# Nanobody variants against Nematocida casein kinase II subunit beta

The nanobody covers a surface of Nematocida casein kinase II subunit beta where strands, carrying both hydrophobic and charged side chains, lie beside a largely hydrophobic helical face.

Target sequence: MLVSSSEEYDTTSSDMDWIDRFVDGFTDQIILRVDQSFIDDPFNLFGISDIIKGYDKAIKAFRGEDIYIPPEISVSLYYMIHQRYILTKKGLDSMHTVISSGVYGKCPRVICNGYPFLPIGLSEVPHKSNVKLFCNNCKEIYEPRNELSQVDGCAFGSTFPNLFILMYKNLFPKKKQENQKYIPRIFGFKVVN

Starting nanobody: EVQLVESGGGVVQPGGSLRLSCAASGFTLSRYSMYWYRQAAGIERELIAAILNTVFEIYVDSVKGRFTISRDNSENTMYLQMNSLRAEDTGLYYCARSEIVTRGGTLRLDAIWGQGTLVTVSS

Predicted complex (target, then binder):
Amino acid sequence: MLVSSSEEYDTTSSDMDWIDRFVDGFTDQIILRVDQSFIDDPFNLFGISDIIKGYDKAIKAFRGEDIYIPPEISVSLYYMIHQRYILTKKGLDSMHTVISSGVYGKCPRVICNGYPFLPIGLSEVPHKSNVKLFCNNCKEIYEPRNELSQVDGCAFGSTFPNLFILMYKNLFPKKKQENQKYIPRIFGFKVVN
Amino acid sequence: EVQLVESGGGVVQPGGSLRLSCAASGFTLSRYSMYWYRQAAGIERELIAAILNTVFEIYVDSVKGRFTISRDNSENTMYLQMNSLRAEDTGLYYCARSEIVTRGGTLRLDAIWGQGTLVTVSS
């Protein structure tokens, strides 16, 4: 998984970049390879410097500079980048592929009939909790049993499930509730709030 | 306490415009992903637009090009500019923020809602 030879002691290995090594270190594709173009655009990363100590130096390493960054900083920064990337159209499409392949598993409740789990973080910032698994059918959040238990929840954040469900409703079939209570507030009067 | 208050709804003719407001209190709106939903009579609330992680804007196809989400950080307020309104846009409009709650010892994904503001598009 990680290469430990003396020739690859340098964290900026000539054969494989840090992101490739990090992502390939997981048994399944539980963490996406973020496009370099996303990382290179400062607009995409606005505000992360307020959260990640040492951001200015660490981001230069992700943008190609040959600089050593302590692993705990690199991992946290990558998770913050990943959190935003999975909300883009391309990131959502990649997550659709991963979720559809069953990487995150399915809800164990019989009533949920194998609804796919969505990864969710309880916090948007690092070092609060590990990633959890959300079922849109029962609306409950579960502990993972695999290597996801070692992944910071900020890699996904709390926003991803709602957006993913909107974009890929066909994975989450639910009957339309056409007979829900009518709200009479549209009764003939101008509404000014 | 966390609160969302929508305003700006009203009666407008087809082709007209409205600007909805969502005033937030108890949290800094710009630090959260925020959502606009609408509910027409007899159907469940539908997500129509979002501003995600303060950077990305997402719209459902039925409103793309007609609706624009924005925010004013100094007012802690999110907006929905609605142009070229159609009769099918009639409904109660809500802003929302996701919230994770504990119920009976388990975690659940829920939302914080405002009370809604009514938009009626009729001739």

Binder CDR3 runs along target K139 to I141, while CDR1, CDR2 and the framework meet the helix spanning target T159 to L166. Numbering is sequential along each chain rather than by an antibody scheme. All structures and binding effects are computed, not measured, and may be mistaken. Each step is compared with the baseline, the best design up to that point.

## I100S

Carrying I100S, the binder forms a far weaker predicted interaction than the starting design. In CDR3, I100 rests against target L122 and I141. With serine the binder cannot be placed reliably, probably because a small polar group leaves that hydrophobic patch uncovered.

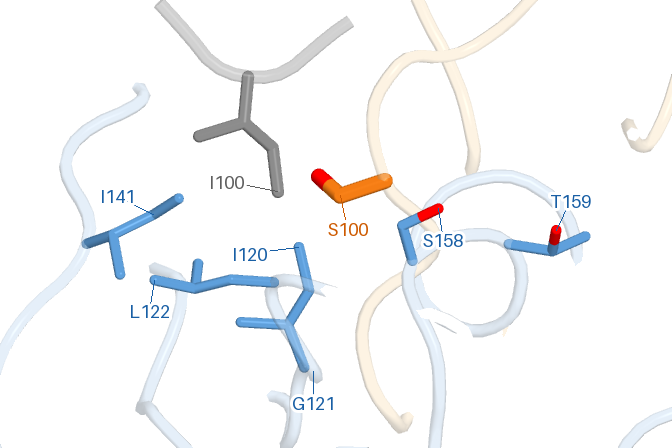
I100S overlaid on the baseline pose, with the old side chain gray, the new one orange and target residues, including L122 and I141, blue. Each close-up shows one of several predicted models, with close polar atoms joined by dashes; a bond that most other predictions lack is treated as absent in the text.

## I58A

Against the baseline, I58A is predicted to make a better binder and is kept. The CDR2 isoleucine leans on target L163, whereas alanine only grazes L163, L166 and M167. Less bulk may let the binder settle differently: its E46 gains a salt bridge to target K169, and its L47 and L52 reach target N162 and T159, although its F56 leaves target F38 and R84.

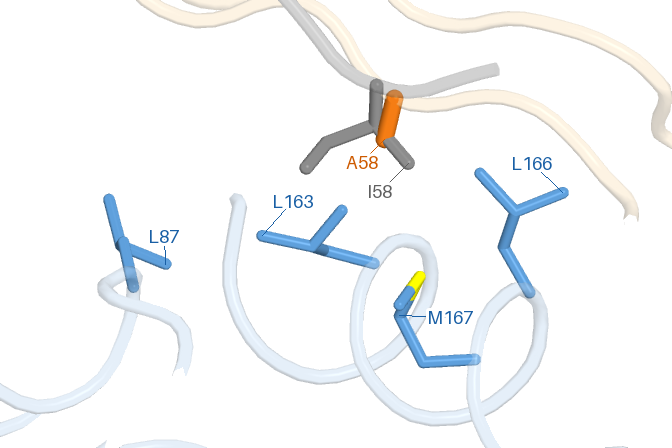
I58A with target L87, L163, L166 and M167.

## I100Q

The binder bearing I100Q is expected to stick far worse than the baseline. No dependable pose emerges. Glutamine is longer than serine, so polarity against target L122 and I141 seems the likelier shared problem.

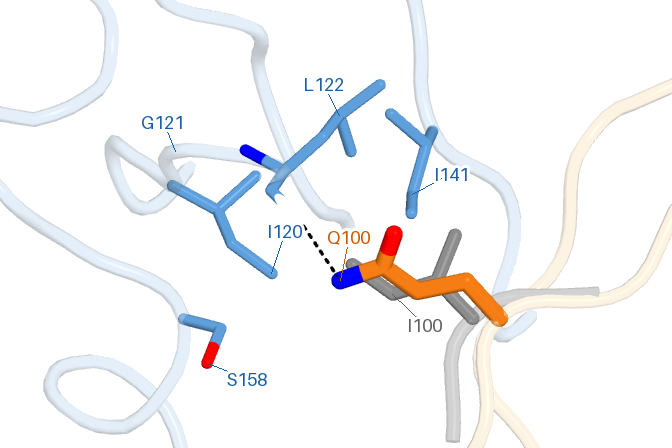
I100Q with target I120, L122 and I141.

## S33P

With S33P, the modelled interaction is far stronger, and this becomes the baseline. CDR1 trades a hydrogen bond to target T159 for ring packing against it. As the pose adjusts, binder E44 meets target K175 and binder L109 meets P161, while binder L52 loosens from L87 and L163. Proline may also stiffen the loop in a useful shape.

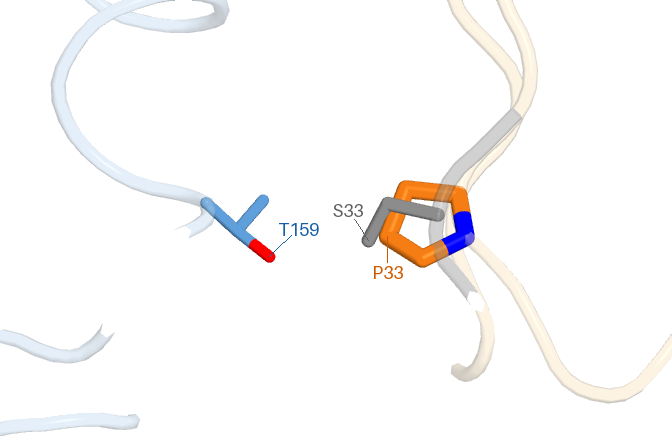
S33P beside target T159.

## S98T/T106V

S98T/T106V is predicted to leave a poorer binder than the baseline. In CDR3, position 98 loses its hydrogen bond to target N162, and position 106 moves from target K190 to E140. Binder R108 also loses its salt bridge to E140. Either substitution could be responsible.

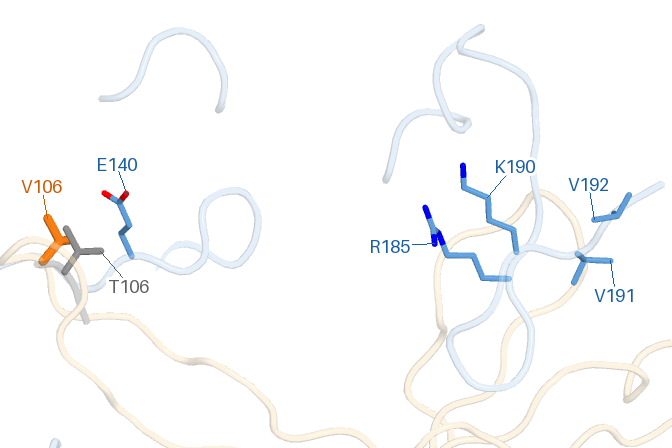
T106V with target residues including E140 and K190.

## R108N

The R108N binder is computed to hold far less well than the baseline. This CDR3 arginine forms a salt bridge with target E140 and a hydrogen bond to the C138 backbone. Asparagine still lies against K139 and E140 but makes neither bond, suggesting that charge and reach matter.

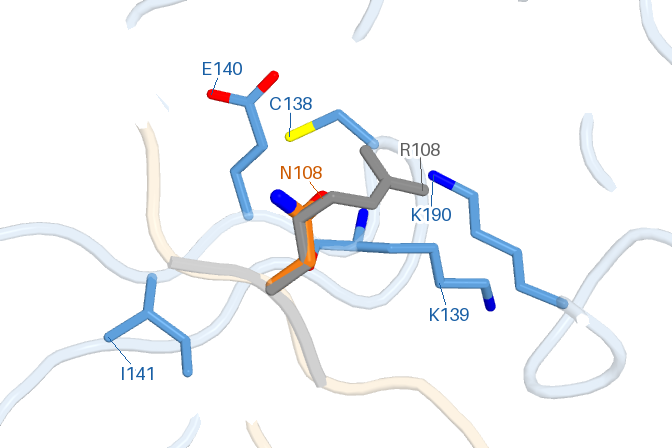
R108N with target C138, K139 and E140.

## L107I

Carrying L107I, the binder roughly matches the baseline in predicted strength, and leucine stays. Both isomers at this CDR3 position cover target L122 and I141 and keep the backbone hydrogen bond to I141. Binder I100 and L109 lose some packing, apparently at little cost.

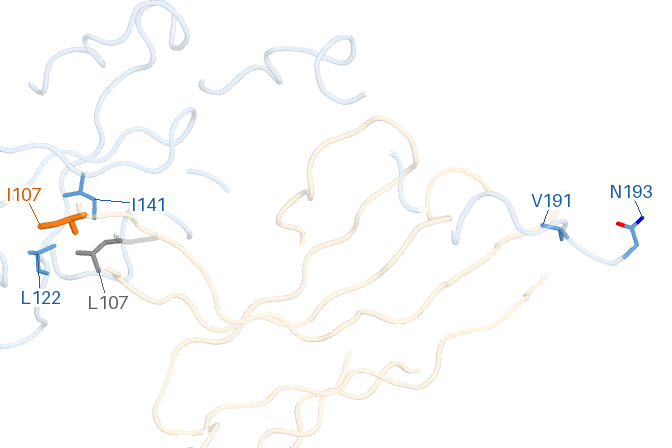
L107I with target L122 and I141.

## L52T

Against the baseline, L52T is predicted to give a far poorer binder. The CDR2 leucine only brushes target T159 and L163, and threonine brushes L163 alone. The pose moves and binder E44 leaves target K175, but these changes hardly explain so large a drop.

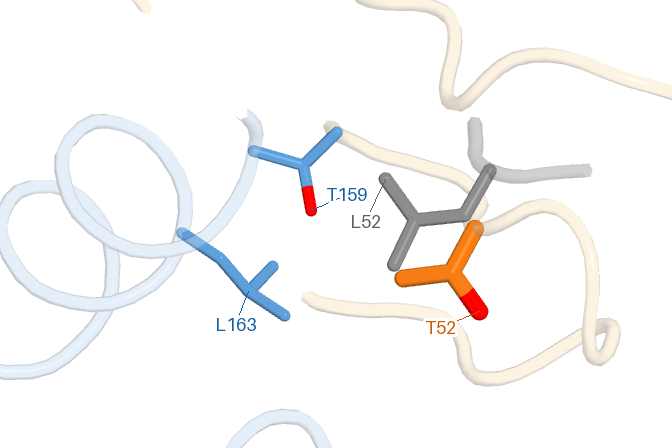
L52T with target T159 and L163.

## L109H

The binder bearing L109H is expected to stick far worse than the baseline. L109 in CDR3 nestles among target I120, F134 and P161, with its backbone bonded to that of K139. Histidine yields no trustworthy pose, plausibly because a polar ring suits this hydrophobic site poorly.

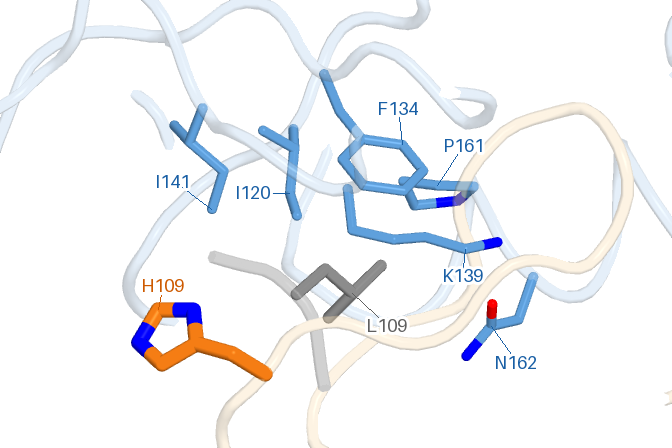
L109H overlaid on the baseline pose, with target I120, F134 and P161.

## L109I

With L109I, the computed interaction is far weaker than the baseline's, and the binder's placement is uncertain. Isoleucine keeps leucine's size and hydrophobicity, so the site around target I120 and F134 appears sensitive to shape too.

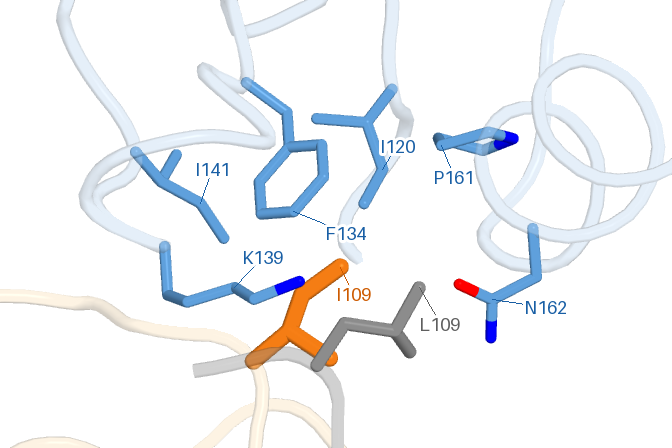
L109I with target I120, F134 and P161.

## G104E

G104E is predicted to leave the binder far poorer than the baseline. Neither residue touches the target consistently, yet binder L107 slips off target L122 and binder L109 off P161. Direct contacts give no explanation; perhaps CDR3 needs a backbone conformation that glycine adopts more easily.

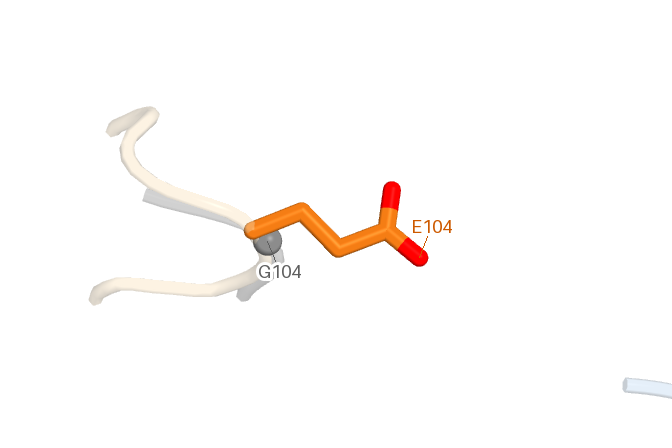
G104E, with no target residue near enough to draw.

## V55G/A111Q

The binder bearing V55G/A111Q is modelled as sticking better than the baseline, and both substitutions carry forward. Position 55 in CDR2 has no persistent contact before or after, while Q111 in CDR3 gains a glancing one with target N162. The pose changes, but the contacts neither explain the gain nor assign it to one substitution.

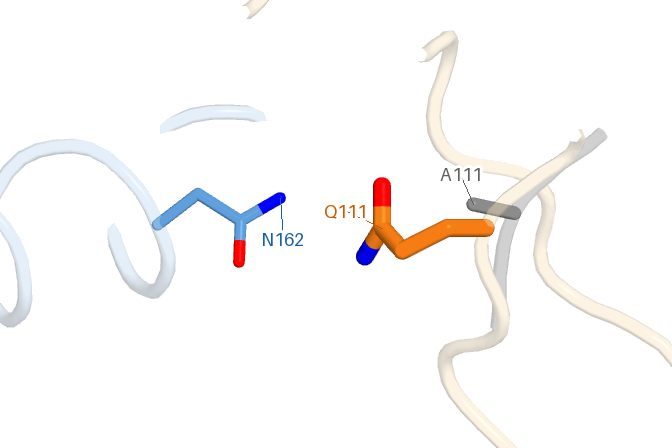
A111Q beside target N162.

## I100P

Carrying I100P, the binder forms a weaker predicted interaction than the baseline. Proline keeps contact with target L122 but gives up I141, consistent with a nonpolar side chain too short to span the patch.

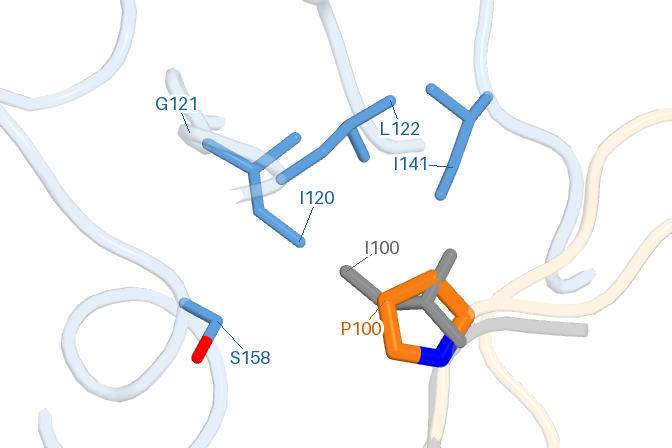
I100P with target I120, L122 and I141.

## A58R

Against the baseline, A58R is predicted to make a poorer binder. Arginine lies along target L163 and L166 and hydrogen-bonds to the L87 backbone, so it makes more contact than alanine. The cost may come from putting bulk and charge against a hydrophobic helix.

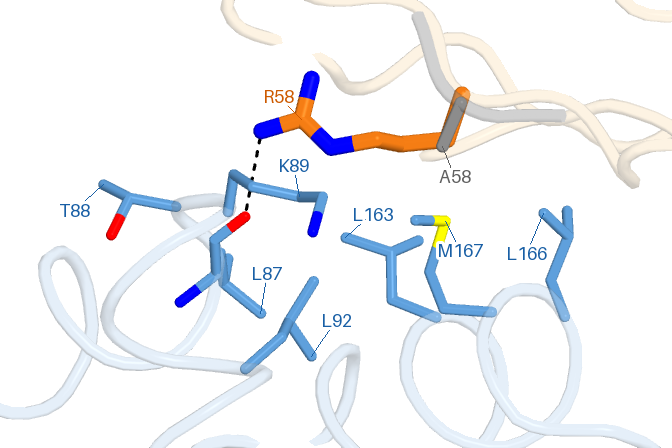
A58R with target L87, L163 and L166.

## F56V/L107R

The F56V/L107R binder is expected to hold about as well as the baseline and is not adopted. In CDR2, valine loses phenylalanine's faint contacts with target L87 and L163. R107 preserves leucine's packing and backbone bond and adds a salt bridge to target E143, possibly offset by repulsion from target K132.

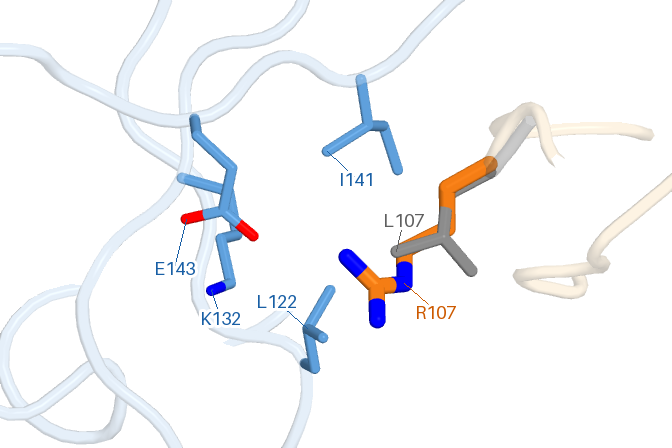
L107R with target L122, K132, I141 and E143.

## P33H/I100M

With P33H/I100M, the modelled interaction is far weaker than the baseline's. Histidine still meets target T159. Methionine adds target I120 and S158 to isoleucine's contacts, while binder L109 loses I120. Methionine may crowd L109, or CDR1 may miss its proline; the pair cannot tell us which.

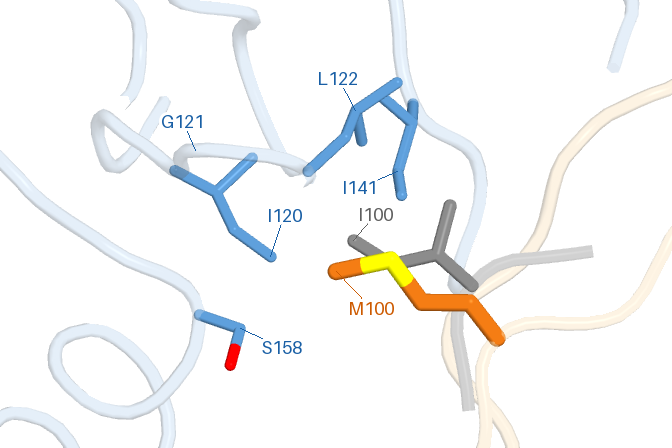
I100M with target I120, L122, I141 and S158.

## T106H/L109V

T106H/L109V is predicted to leave binding about unchanged, so the baseline stands. Binder position 106 skims target E140 either way. V109 keeps target F134 and the K139 backbone bond and exchanges I120 for I141, while binder R108 loses its bond to C138. Valine branches like isoleucine, so its smaller size may be what lets it fit, unless H106 compensates.

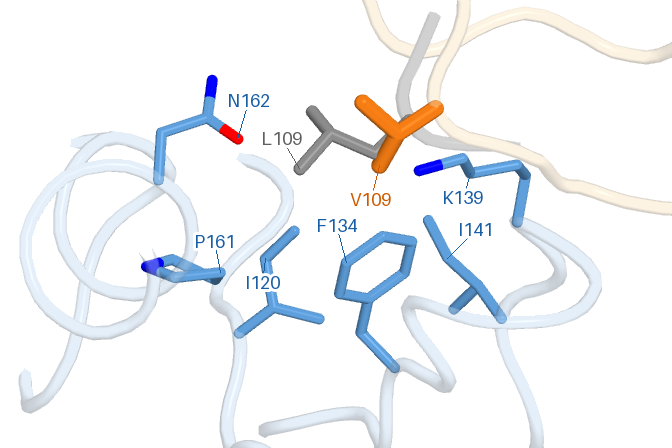
L109V with target I120, F134 and I141.

## S98K

The binder bearing S98K is computed to stick far worse than the baseline. As with threonine, the hydrogen bond to target N162 disappears. Binder P33 and Y35 also lose their packing against target T159 and N162, as though the long lysine pushes the binder off the helix.

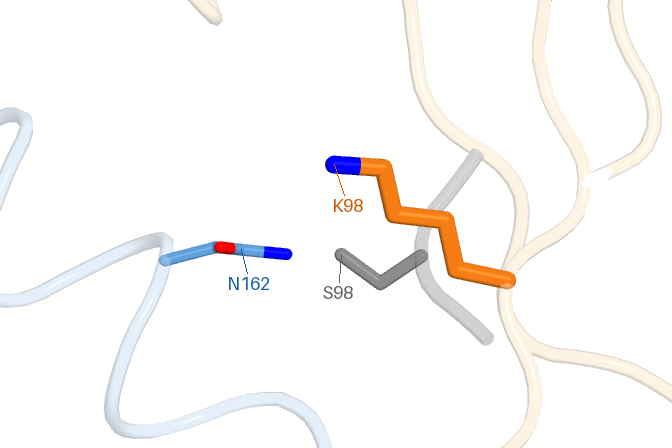
S98K beside target N162.

## S33P/V55G/I58A/A111Q and what the target wants

The top-ranked variant carries S33P/V55G/I58A/A111Q. It is predicted to bind far better than the start, with a confidently modelled interface.

Final nanobody: EVQLVESGGGVVQPGGSLRLSCAASGFTLSRYPMYWYRQAAGIERELIAAILNTGFEAYVDSVKGRFTISRDNSENTMYLQMNSLRAEDTGLYYCARSEIVTRGGTLRLDQIWGQGTLVTVSS

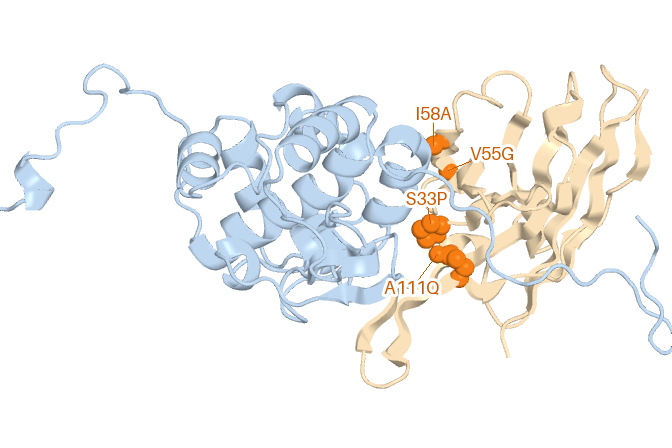
The whole complex, with the target pale blue, the binder pale orange and the side chains of S33P/V55G/I58A/A111Q as orange spheres.

On the strand side, the predictions favor a CDR3 that pairs its backbone with target K139 and I141 and covers the neighboring hydrophobic residues. That means isoleucine at binder position 100, leucine or possibly valine at 109, and arginine at 108 to reach target E140 and C138. Position 107 is more permissive, apparently as long as its side chain covers target L122 and I141.

On the helical side, they favor proline at binder position 33, leucine at 52, a small alanine at 58 and serine at 98 to hydrogen-bond with target N162. Framework L47 and V60 cover target L166, though neither is varied here, and G55 and Q111 are supported only as a pair.

The changes to avoid, by these predictions, are polar residues or proline at 100, histidine or isoleucine at 109, asparagine at 108, threonine at 52, bulk at 58 or 98, and glutamate in place of G104, even though that glycine has no lasting contact with the target.